# Redesigning a Minibinder Against an SDR Family Oxidoreductase

The target is an SDR family oxidoreductase from Lactobacillales; the sequence shown may be one domain of it.

Target sequence: NLFGVFNMTKFAMKKMQRARKGCIINLSSIAGLHGNLGQANYSSTKAGIVGLTKTTAQEGALRGIRCNAVAPGMIKTAMTAKLGDSYIADWEEKIPAKRFGTPDEVAQVVEFLIKNEYMNGQLITVDGGLTM

Starting binder: MSEEEIEESRKEFIELVKQIVEILGDNLNGQLVYDPGVVPGDINDLESASKKQLLKLKKLFKKYDVIPSEDLGEVFDELDEDEIEKFLEEDDDN

Predicted complex (target, then binder):
Amino acid sequence: NLFGVFNMTKFAMKKMQRARKGCIINLSSIAGLHGNLGQANYSSTKAGIVGLTKTTAQEGALRGIRCNAVAPGMIKTAMTAKLGDSYIADWEEKIPAKRFGTPDEVAQVVEFLIKNEYMNGQLITVDGGLTM
Amino acid sequence: MSEEEIEESRKEFIELVKQIVEILGDNLNGQLVYDPGVVPGDINDLESASKKQLLKLKKLFKKYDVIPSEDLGEVFDELDEDEIEKFLEEDDDN
């Protein structure tokens, strides 16, 4: 089991989208990989996301379904706020953008991938430059 | 489907994404589907998500009529919601 999937069948079952114009978005936090995993696990998990995304995109293309991935970096949430000011400041120093991103900034990338029908099989990292 | 209906559906989905990112944070690992009939996968990072995060996610899925994958559904069914609700109300005791 590499990644979980949220079945959005009813959310996406608005009757006017029966033309199979949907897309699959794989979401995997890079922050969790950097902070909680060793370097080898990070590389293999990222490669797994890319492989899954490309394979799913190739299979889905036969049916007009796209698949892309978004890898957020450090994102400000209620959970990260509980990690303490020192922890946050240390990461802000390491991130080129000098701040955490927001959930809205991640969602903007998802929206781009949904709207841009020429994007297929790609991983977009949204991390303020952390993993350059 | 009208352009307005498509845009409303997209905005609703994007709001759902924002809330999922807020709930799961660094534990975010999953696949979201924006179209009916696409086969779901599994969540690999269930052991990293706290029961508090999982209950919030379950409630979010109910709000948006999201059908979880079979594995996630089993995790949701095993949650002791009464005990977790008590924990959420006592959130800052420690």

All structures and binding outcomes here were computed from predicted interfaces; none has been measured in the laboratory.

## 1. K18H + D26S + L28M + Y64N

It seemed that K18H + D26S + L28M + Y64N, placed in the starting design (the first running best), was unfavorable to predicted binding. On helix 1, K18 had formed a salt bridge with the target's D104; H18 still touched D104, but without that bridge. In the loop before strand 1, S26 exchanged D26's contact with target A31 for a backbone hydrogen bond to S29, while M28 kept L28's contacts with L27 and S29. Position 64, on helix 2, met no target residue either way. The pose also shifted. Histidine, mostly uncharged, may be a poorer partner for acidic D104, though four swaps share the result. The starting design stayed in place.

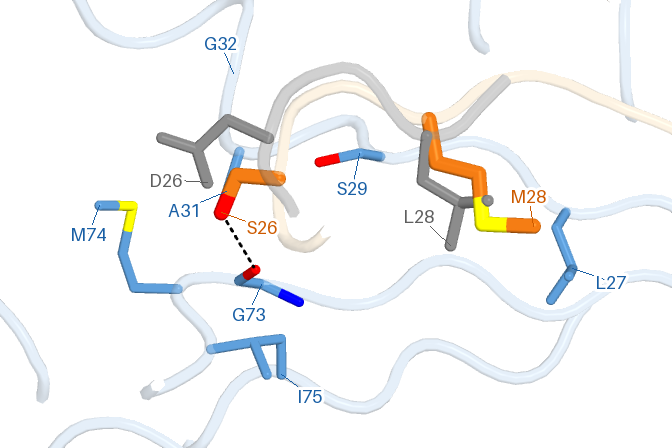
D26S and L28M near target residues L27, S29 and A31, with the old side chains in gray, the new ones in orange and the target's residues in blue. Only one of the repeated predictions is pictured each time, with dashes for its possible hydrogen bonds; a bond that most other predictions lack is treated as absent in the text.

## 2. E12W + I14K + V17F + L32H

E12W + I14K + V17F + L32H on the binder: predicted binding far down vs. the running best. No trustworthy pose came out, so the new contacts are unknown. Before the change, helix 1 had set I14 against the target's V110 and E111, and V17 against A107 and V110, while E12 had no steady contact. On strand 1, L32 had touched target L27 and shared a backbone hydrogen bond with I25. The likeliest problem is lysine's charge arriving where I14 had met greasy V110, but the swaps were not separated. None was kept.

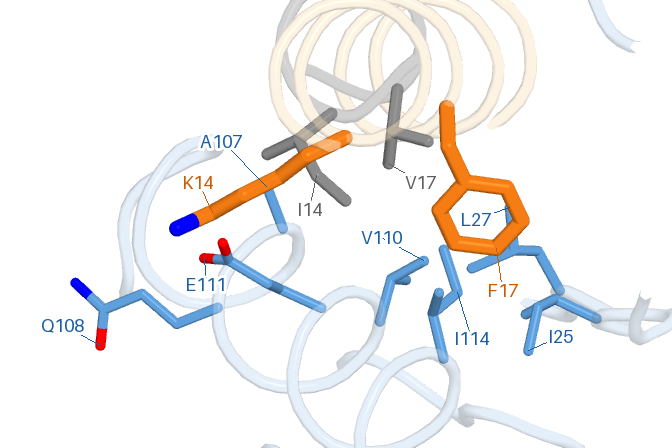
V17F and I14K, with the variant laid onto the earlier design's pose, near target residues A107, V110, E111 and I114.

## 3. K18R + V33F + D35R

The binder bearing K18R + V33F + D35R was predicted to engage the target more tightly than the running best did. On helix 1, R18 lay against the target's P103 and D104, where K18 had met D104 and A107. On strand 1, V33 had made only light contacts, with M8, A12, C23 and I24; F33 rested firmly on M16 and G22. R35 settled against A19, where D35 had brushed R20, K21 and G22. E22 also gained a contact with P103. Phenylalanine's larger greasy surface is a plausible contributor, but the three swaps arrived together. R18, F33 and R35 were all carried forward.

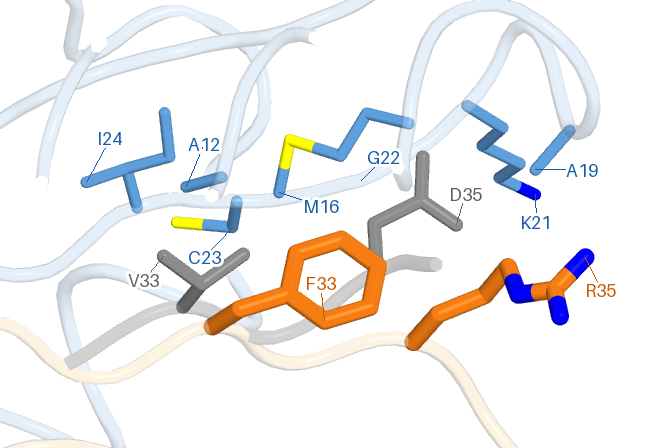
V33F and D35R near target residues A12, M16, A19, G22 and I24.

## 4. R10M + L32V + Y34I

Where R10M + L32V + Y34I was made, this binder's predicted affinity slipped badly. On helix 1, R10 had bridged to the target's E111 while sitting near the similarly charged K115; M10 touched I114 instead. On strand 1, V32 still met L27 and I34 still met I114, but L32's backbone hydrogen bond with I25 and Y34's with C23 both disappeared. Q31 lost I24 as the pose moved. Losing two backbone links to the target probably hurt, although the swaps cannot be ranked. The running best was unchanged.

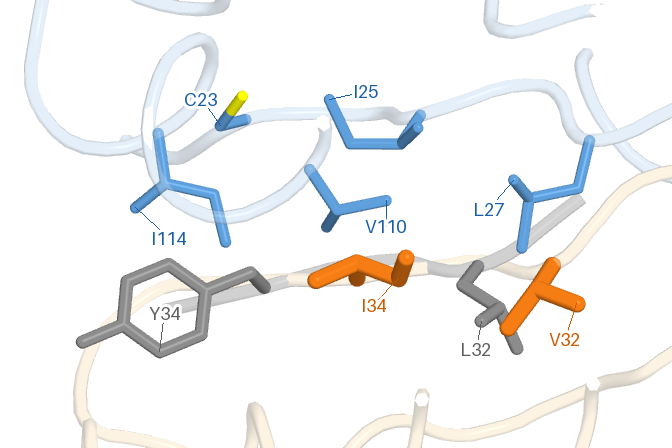
Y34I and L32V near target residues C23, I25, L27 and I114.

## 5. K62E

Predicted affinity of the binder for the target following K62E, with the running best as reference, was maintained. Position 62 is on helix 2, and neither the lysine nor the glutamate had a steady contact with the target. Reversing a charge this far from the interface would be expected to matter little. The swap was not adopted, so K62 remained.

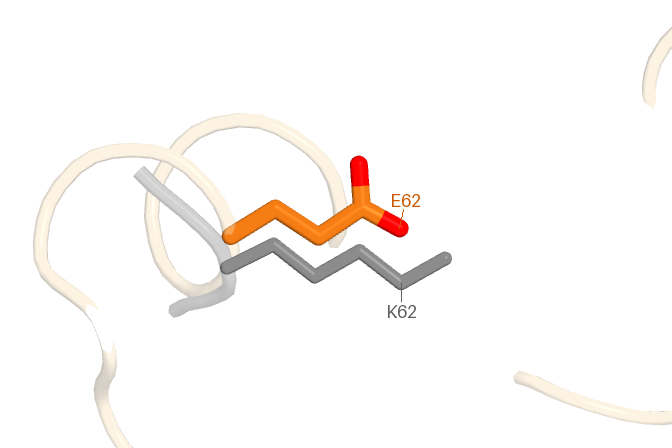
K62E on the binder, with no target residue close enough to be drawn.

## 6. R18Q + D26E + L28I

R18Q + D26E + L28I, applied to this binder, yielded a much looser predicted binder of the target. On helix 1, R18 had lain against the target's P103 and D104; Q18 touched A107 instead. E26 gave up D26's contact with A31 and made a backbone hydrogen bond to S29. I28 preserved the contacts of L28 with L27 and S29. The pose shifted, and I14 lost A107 while D42 lost M8. Glutamine has no charge to offer D104, which may be part of the story. R18, D26 and L28 were retained.

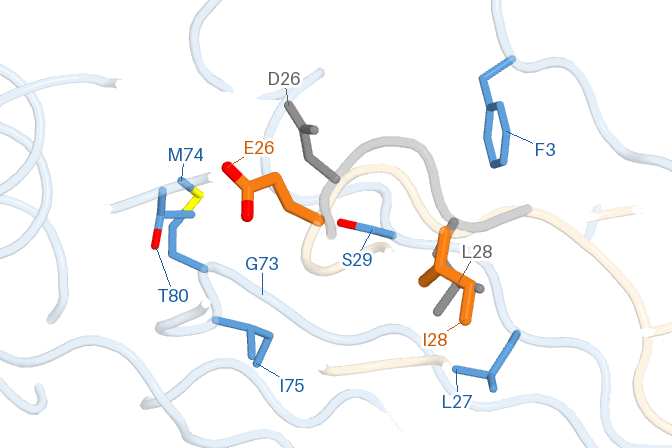
D26E and L28I near target residues F3, L27, S29 and T80.

## 7. E22L + Y34R + R35Q

It seemed that E22L + Y34R + R35Q, placed in the running best, was strongly unfavorable to predicted binding. The model gave no dependable pose, leaving only the old contacts to reason from. On helix 1, E22 had touched the target's T77 and P103, and its side chain had hydrogen-bonded to the backbone of A78. On strand 1, Y34 had paired with C23 through the backbone and rested on I114, while R35 had met A19. Leucine's side chain cannot form the hydrogen bond that E22 made, one possible cause among three swaps. None was carried forward.

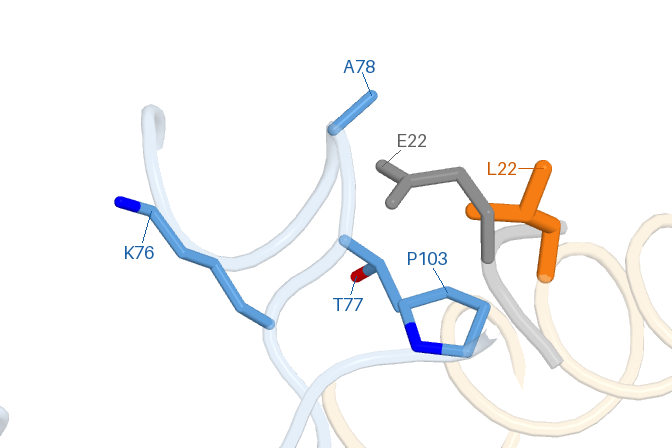
E22L near target residues K76, T77, A78 and P103.

## 8. L28Y

L28Y on the binder: predicted binding far down vs. the running best. In the loop leading into strand 1, Y28 still touched the target's L27 but lost L28's backbone hydrogen bond with S29. As the pose shifted, R18 gained a salt bridge with D104, and D26 and N29 gained hydrogen bonds to S29; D26 lost A31 and D42 lost M8. Those gains evidently did not compensate. Tyrosine may simply be too bulky here, and because the swap was made alone, the drop can be assigned to it. L28 stayed.

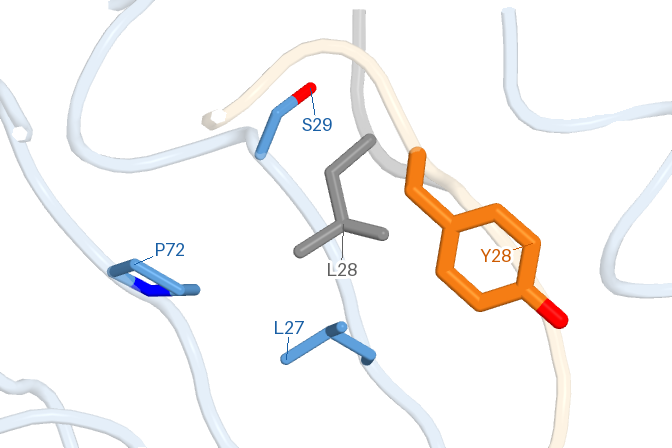
L28Y near target residues L27, S29 and P72.

## 9. R18I + G30W + Y34I + K52W

The binder bearing R18I + G30W + Y34I + K52W was predicted to engage the target much less tightly than the running best did. I18, on helix 1, lost steady contact with the target's P103 and D104. On strand 1, W30 lost G30's backbone hydrogen bond with L27, and I34 moved from I114 to V5, also losing the backbone link to C23. On helix 2, W52 removed a positive charge near K82 but found no steady contact. The pose shifted, costing R10 and I14 contacts too. Tryptophan's bulk in place of glycine may have disturbed the strand, but the blame is shared. The running best stood.

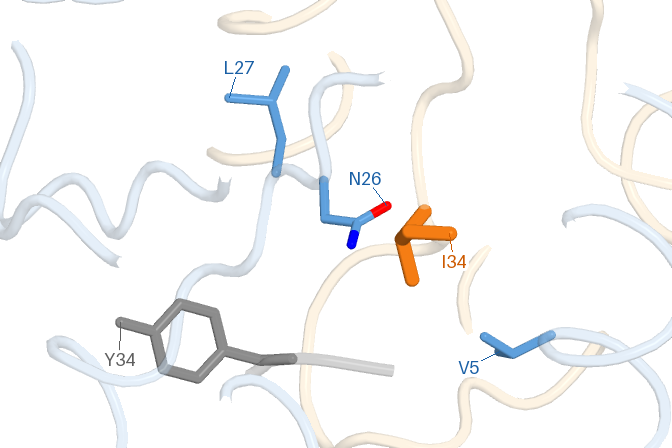
Y34I, with the old binder laid onto the new pose, near target residues V5, N26 and L27.

## 10. F13Y + I14K + L32K + D93V

Where F13Y + I14K + L32K + D93V was made, this binder's predicted affinity slipped severely. Again the pose could not be trusted. On helix 1, F13 had rested on the target's I114, and I14 on A107, V110 and E111. On strand 1, L32 had covered L27 and bonded through its backbone with I25. D93, in the loop at the binder's tail, had no steady contact. Two lysines replacing greasy side chains would be expected to pay for burying charge, though their separate effects are unknown. All four swaps were dropped.

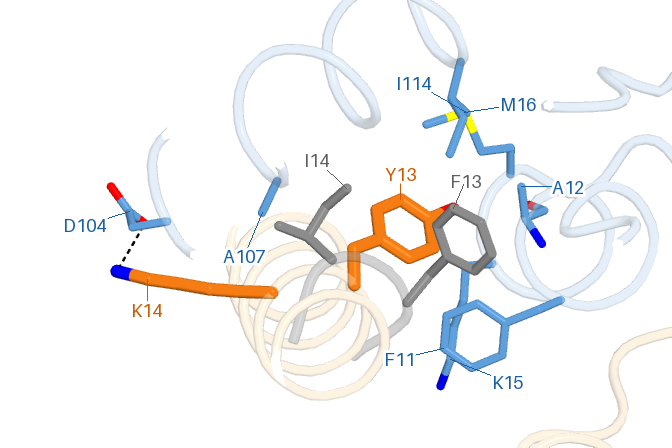
I14K and F13Y near target residues F11, K15, A107 and I114.

## 11. D26I

Predicted affinity of the binder for the target following D26I, with the running best as reference, decreased. In the loop before strand 1, I26 kept the contact that D26 had made with the target's A31. Elsewhere, Q31 gained N26, while I14 lost A107 and F33 lost M16. The swap was made alone, so the decline belongs to it, but the contacts at position 26 do not explain it. D26 stayed.

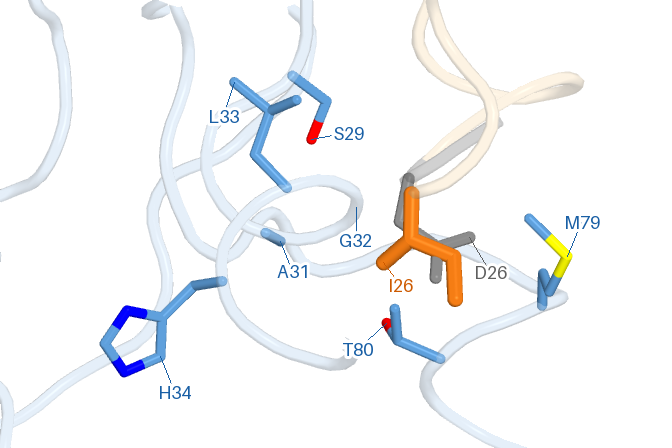
D26I near target residues S29, A31, G32 and M79.

## 12. E22R + Q31V + L32Y + F33L

E22R + Q31V + L32Y + F33L, applied to this binder, yielded a far looser predicted binder of the target. No reliable pose was available. E22, on helix 1, had met the target's T77 and P103 and hydrogen-bonded to the backbone of A78. On strand 1, Q31 had touched M8, T9 and I24 and hydrogen-bonded to T9 and N26; L32 had covered L27, and F33 had rested on M16 and G22. Valine's side chain cannot replace glutamine's hydrogen bonds, a possible contributor within a mixed set. The running best did not change.

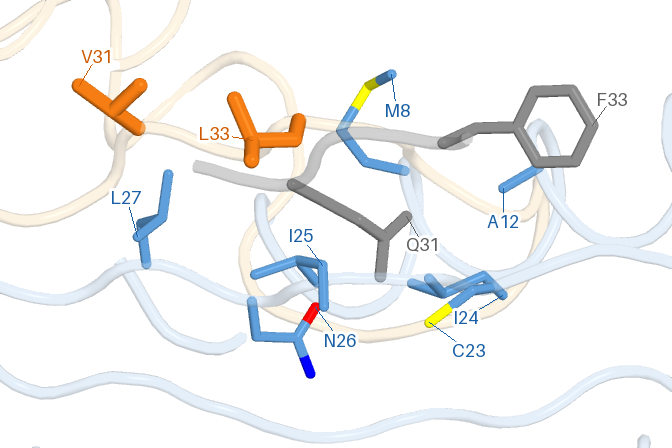
Q31V and F33L, with the variant laid onto the earlier design's pose, near target residues M8, A12, I24 and N26.

## 13. L28D + Y34M + D45Y

It seemed that L28D + Y34M + D45Y, placed in the running best, was markedly unfavorable to predicted binding. In the loop before strand 1, D28 kept a backbone hydrogen bond to the target's S29 but lost L27. On strand 1, M34 made only faint contacts with C23 and I24, giving up Y34's backbone bond with C23 and its contact with I114. Position 45, in a loop, had no steady contact before or after. The pose shifted, and both I14 and V17 lost A107. Charged aspartate is a poor stand-in for leucine against L27, though it was not tested alone. Nothing was kept.

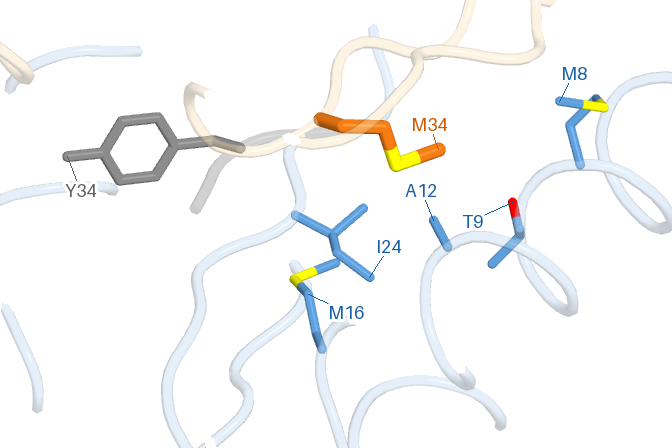
Y34M, with the old binder laid onto the new pose, near target residues M8, T9, M16 and I24.

## 14. D45G + A49L + K62E + I84V

D45G + A49L + K62E + I84V on the binder: predicted binding up vs. the running best. Positions 45 and 49 are in loops, 62 is on helix 2 and 84 on helix 4; none had a steady target contact before or after. Elsewhere, L28 gained the target's P72, while Q31 lost I24. These contacts do not account for the gain, and K62E alone had been neutral. Credit therefore rests with the set. G45, L49, E62 and V84 were all carried forward.

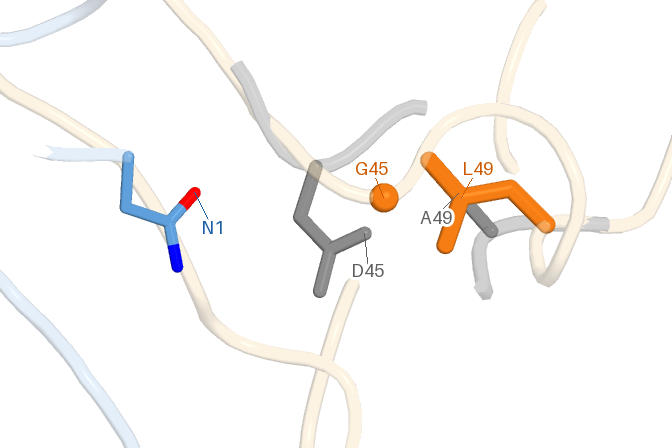
D45G and A49L, with target residue N1.

## 15. R18K + G30P + F33L + N44D

The binder bearing R18K + G30P + F33L + N44D was predicted to engage the target much less tightly than the running best did. On helix 1, K18 formed a salt bridge with the target's D104. On strand 1, P30 retained the backbone hydrogen bond with L27, but L33 touched only K15, where F33 had covered A12, M16, G22, C23 and I24. D44, in a loop, gained M8 and F11. I14 lost A107. Leucine's smaller side chain may have left the F33 site underfilled, but the four swaps remain entangled. R18, G30, F33 and N44 were retained.

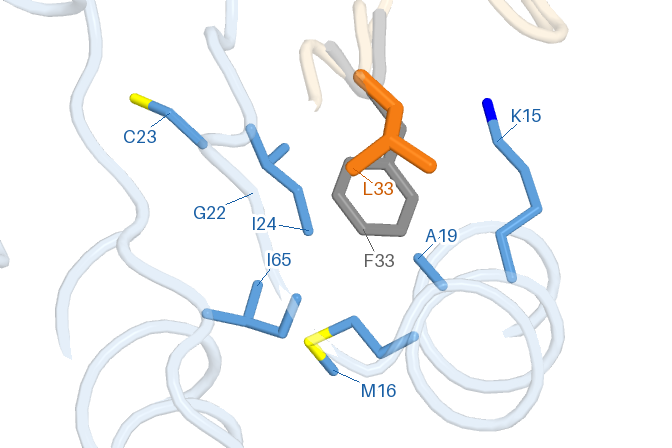
F33L near target residues K15, M16, G22, C23 and I24.

## 16. P40A

Where P40A was made, this binder's predicted affinity climbed. On strand 2, P40 had rested on the target's F11; A40 met M8 instead. Q31 gained F6 but lost V5, M8 and its hydrogen bond to N26, while L32 gained L27 and D71 gained a hydrogen bond to N7. The contacts were traded rather than simply added, so they give no clear reason for the gain. Still, the swap was made alone and earns the credit. A40 was carried forward.

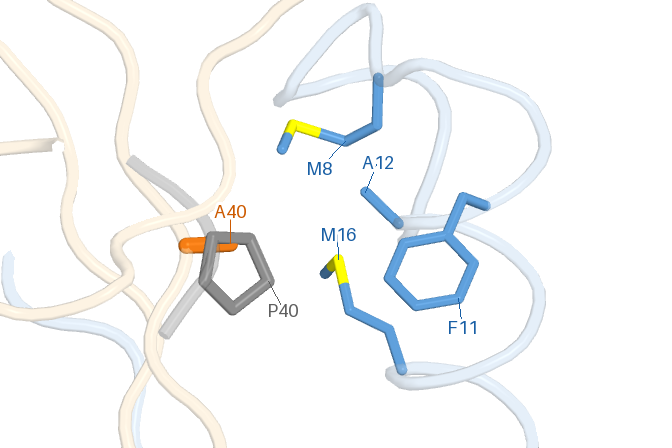
P40A near target residues M8, F11, A12 and M16.

## 17. L32F

Predicted affinity of the binder for the target following L32F, with the running best as reference, was maintained. On strand 1, F32 kept both of L32's interactions: contact with the target's L27 and the backbone hydrogen bond with I25. R10 gained a salt bridge with E111, while Q31 lost F6, R35 lost A19 and Q53 lost M79. Phenylalanine is also greasy, which may be why it was tolerated. L32 stayed in the running best.

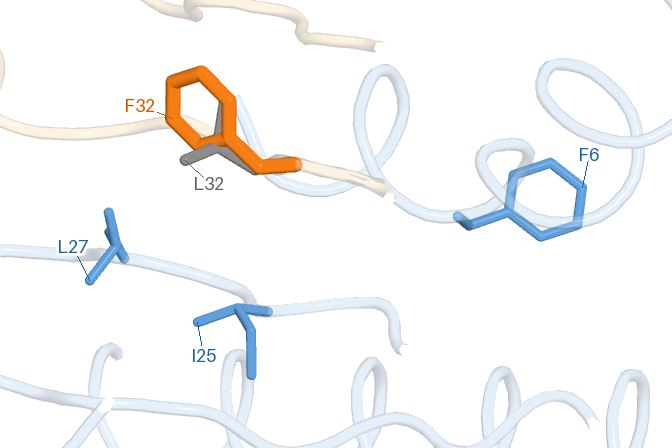
L32F near target residues F6, I25 and L27.

## 18. E70N

E70N, applied to this binder, yielded a predicted binder of the target equivalent to the running best. On helix 3, E70 had lain against the target's T9; N70 made only a slight contact with N7. Q31 gained a hydrogen bond to N26, while D71 lost the one to N7. The contact with T9 therefore appears dispensable. E70 was retained.

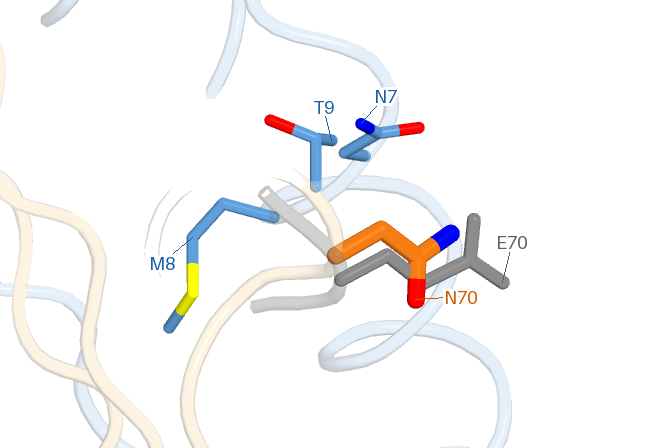
E70N near target residues N7, M8 and T9.

## 19. R35K + E70M + N94Q

It seemed that R35K + E70M + N94Q, placed in the running best, was inconsequential for predicted binding. On strand 1, K35 kept the target's A19 but lost K21. On helix 3, M70 touched M8 and T9 and gained a backbone hydrogen bond with N7. Q94, at the binder's tail, brushed K82, and F33 gained A19. Lysine preserves arginine's positive charge, which may help explain why position 35 tolerated it. No swap was adopted.

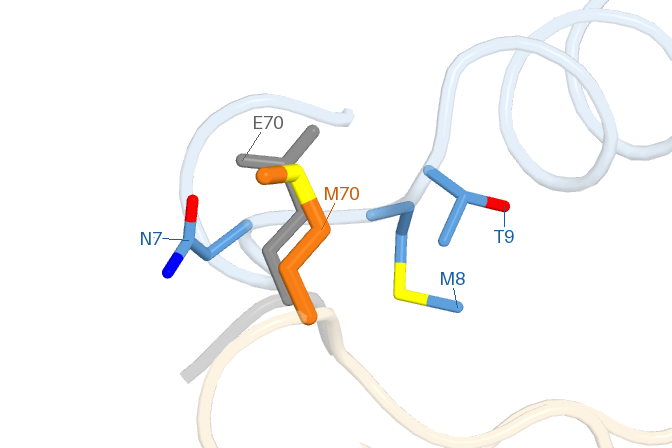
E70M near target residues N7, M8 and T9.

## The overall best

The best design was the one completed by P40A. It also carried K18R, V33F, D35R, D45G, A49L, K62E and I84V, and was predicted to bind far better than the starting design.

Final binder: MSEEEIEESRKEFIELVRQIVEILGDNLNGQLFYRPGVVAGDINGLESLSKKQLLKLKKLFEKYDVIPSEDLGEVFDELDEDEVEKFLEEDDDN

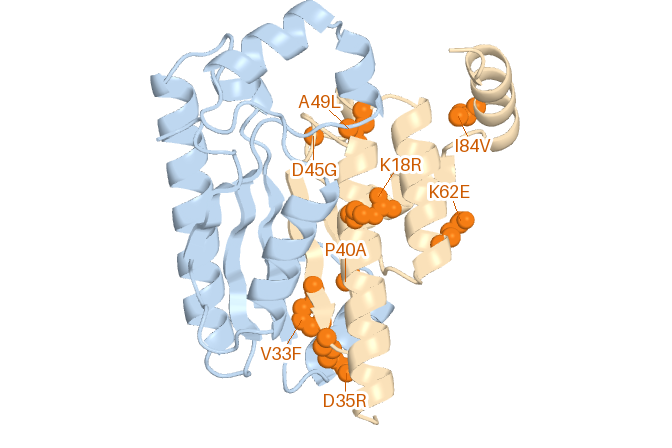
The whole final complex, with the target in pale blue, the binder in pale orange and the side chains that differ from the start as orange spheres.

## What this target wants from a binder

The predictions favor a greasy face on helix 1, where F13, I14, V17 and V21 meet the target's P103, V106, A107, V110 and I114. Lysine at 14 appeared only in sets that fell sharply. Beside that face, position 18 favors a positive charge near D104: arginine came in with a winning set, while histidine, glutamine and isoleucine appeared only in losing ones. E22 suits T77 and the backbone of A78; its replacements, leucine and arginine, were never tested alone.

The other main element is strand 1 and the loop before it, linked to the target through backbone hydrogen bonds at L28, G30, L32 and Y34. L28 is the clearest case for leucine, since tyrosine alone caused a large predicted loss. D26 is favored over isoleucine, for reasons the contacts leave open. Position 32 accepts leucine or phenylalanine; polar, charged, valine and tyrosine versions all sat in losing sets. Y34 is best left alone, as every set that replaced it fell sharply. Phenylalanine at 33 is favored for the surface around M16 and G22, and a positive side chain at 35 appears suitable, though their gains came bundled.

Alanine is favored over proline at 40. Positions 62 and 70 look permissive. The gain from the set at 45, 49, 62 and 84 is a reminder that residues away from the interface can matter to a prediction without the contacts showing why. Above all, the predictions advise against putting charge into the greasy helix face or disturbing the strand's backbone bonds.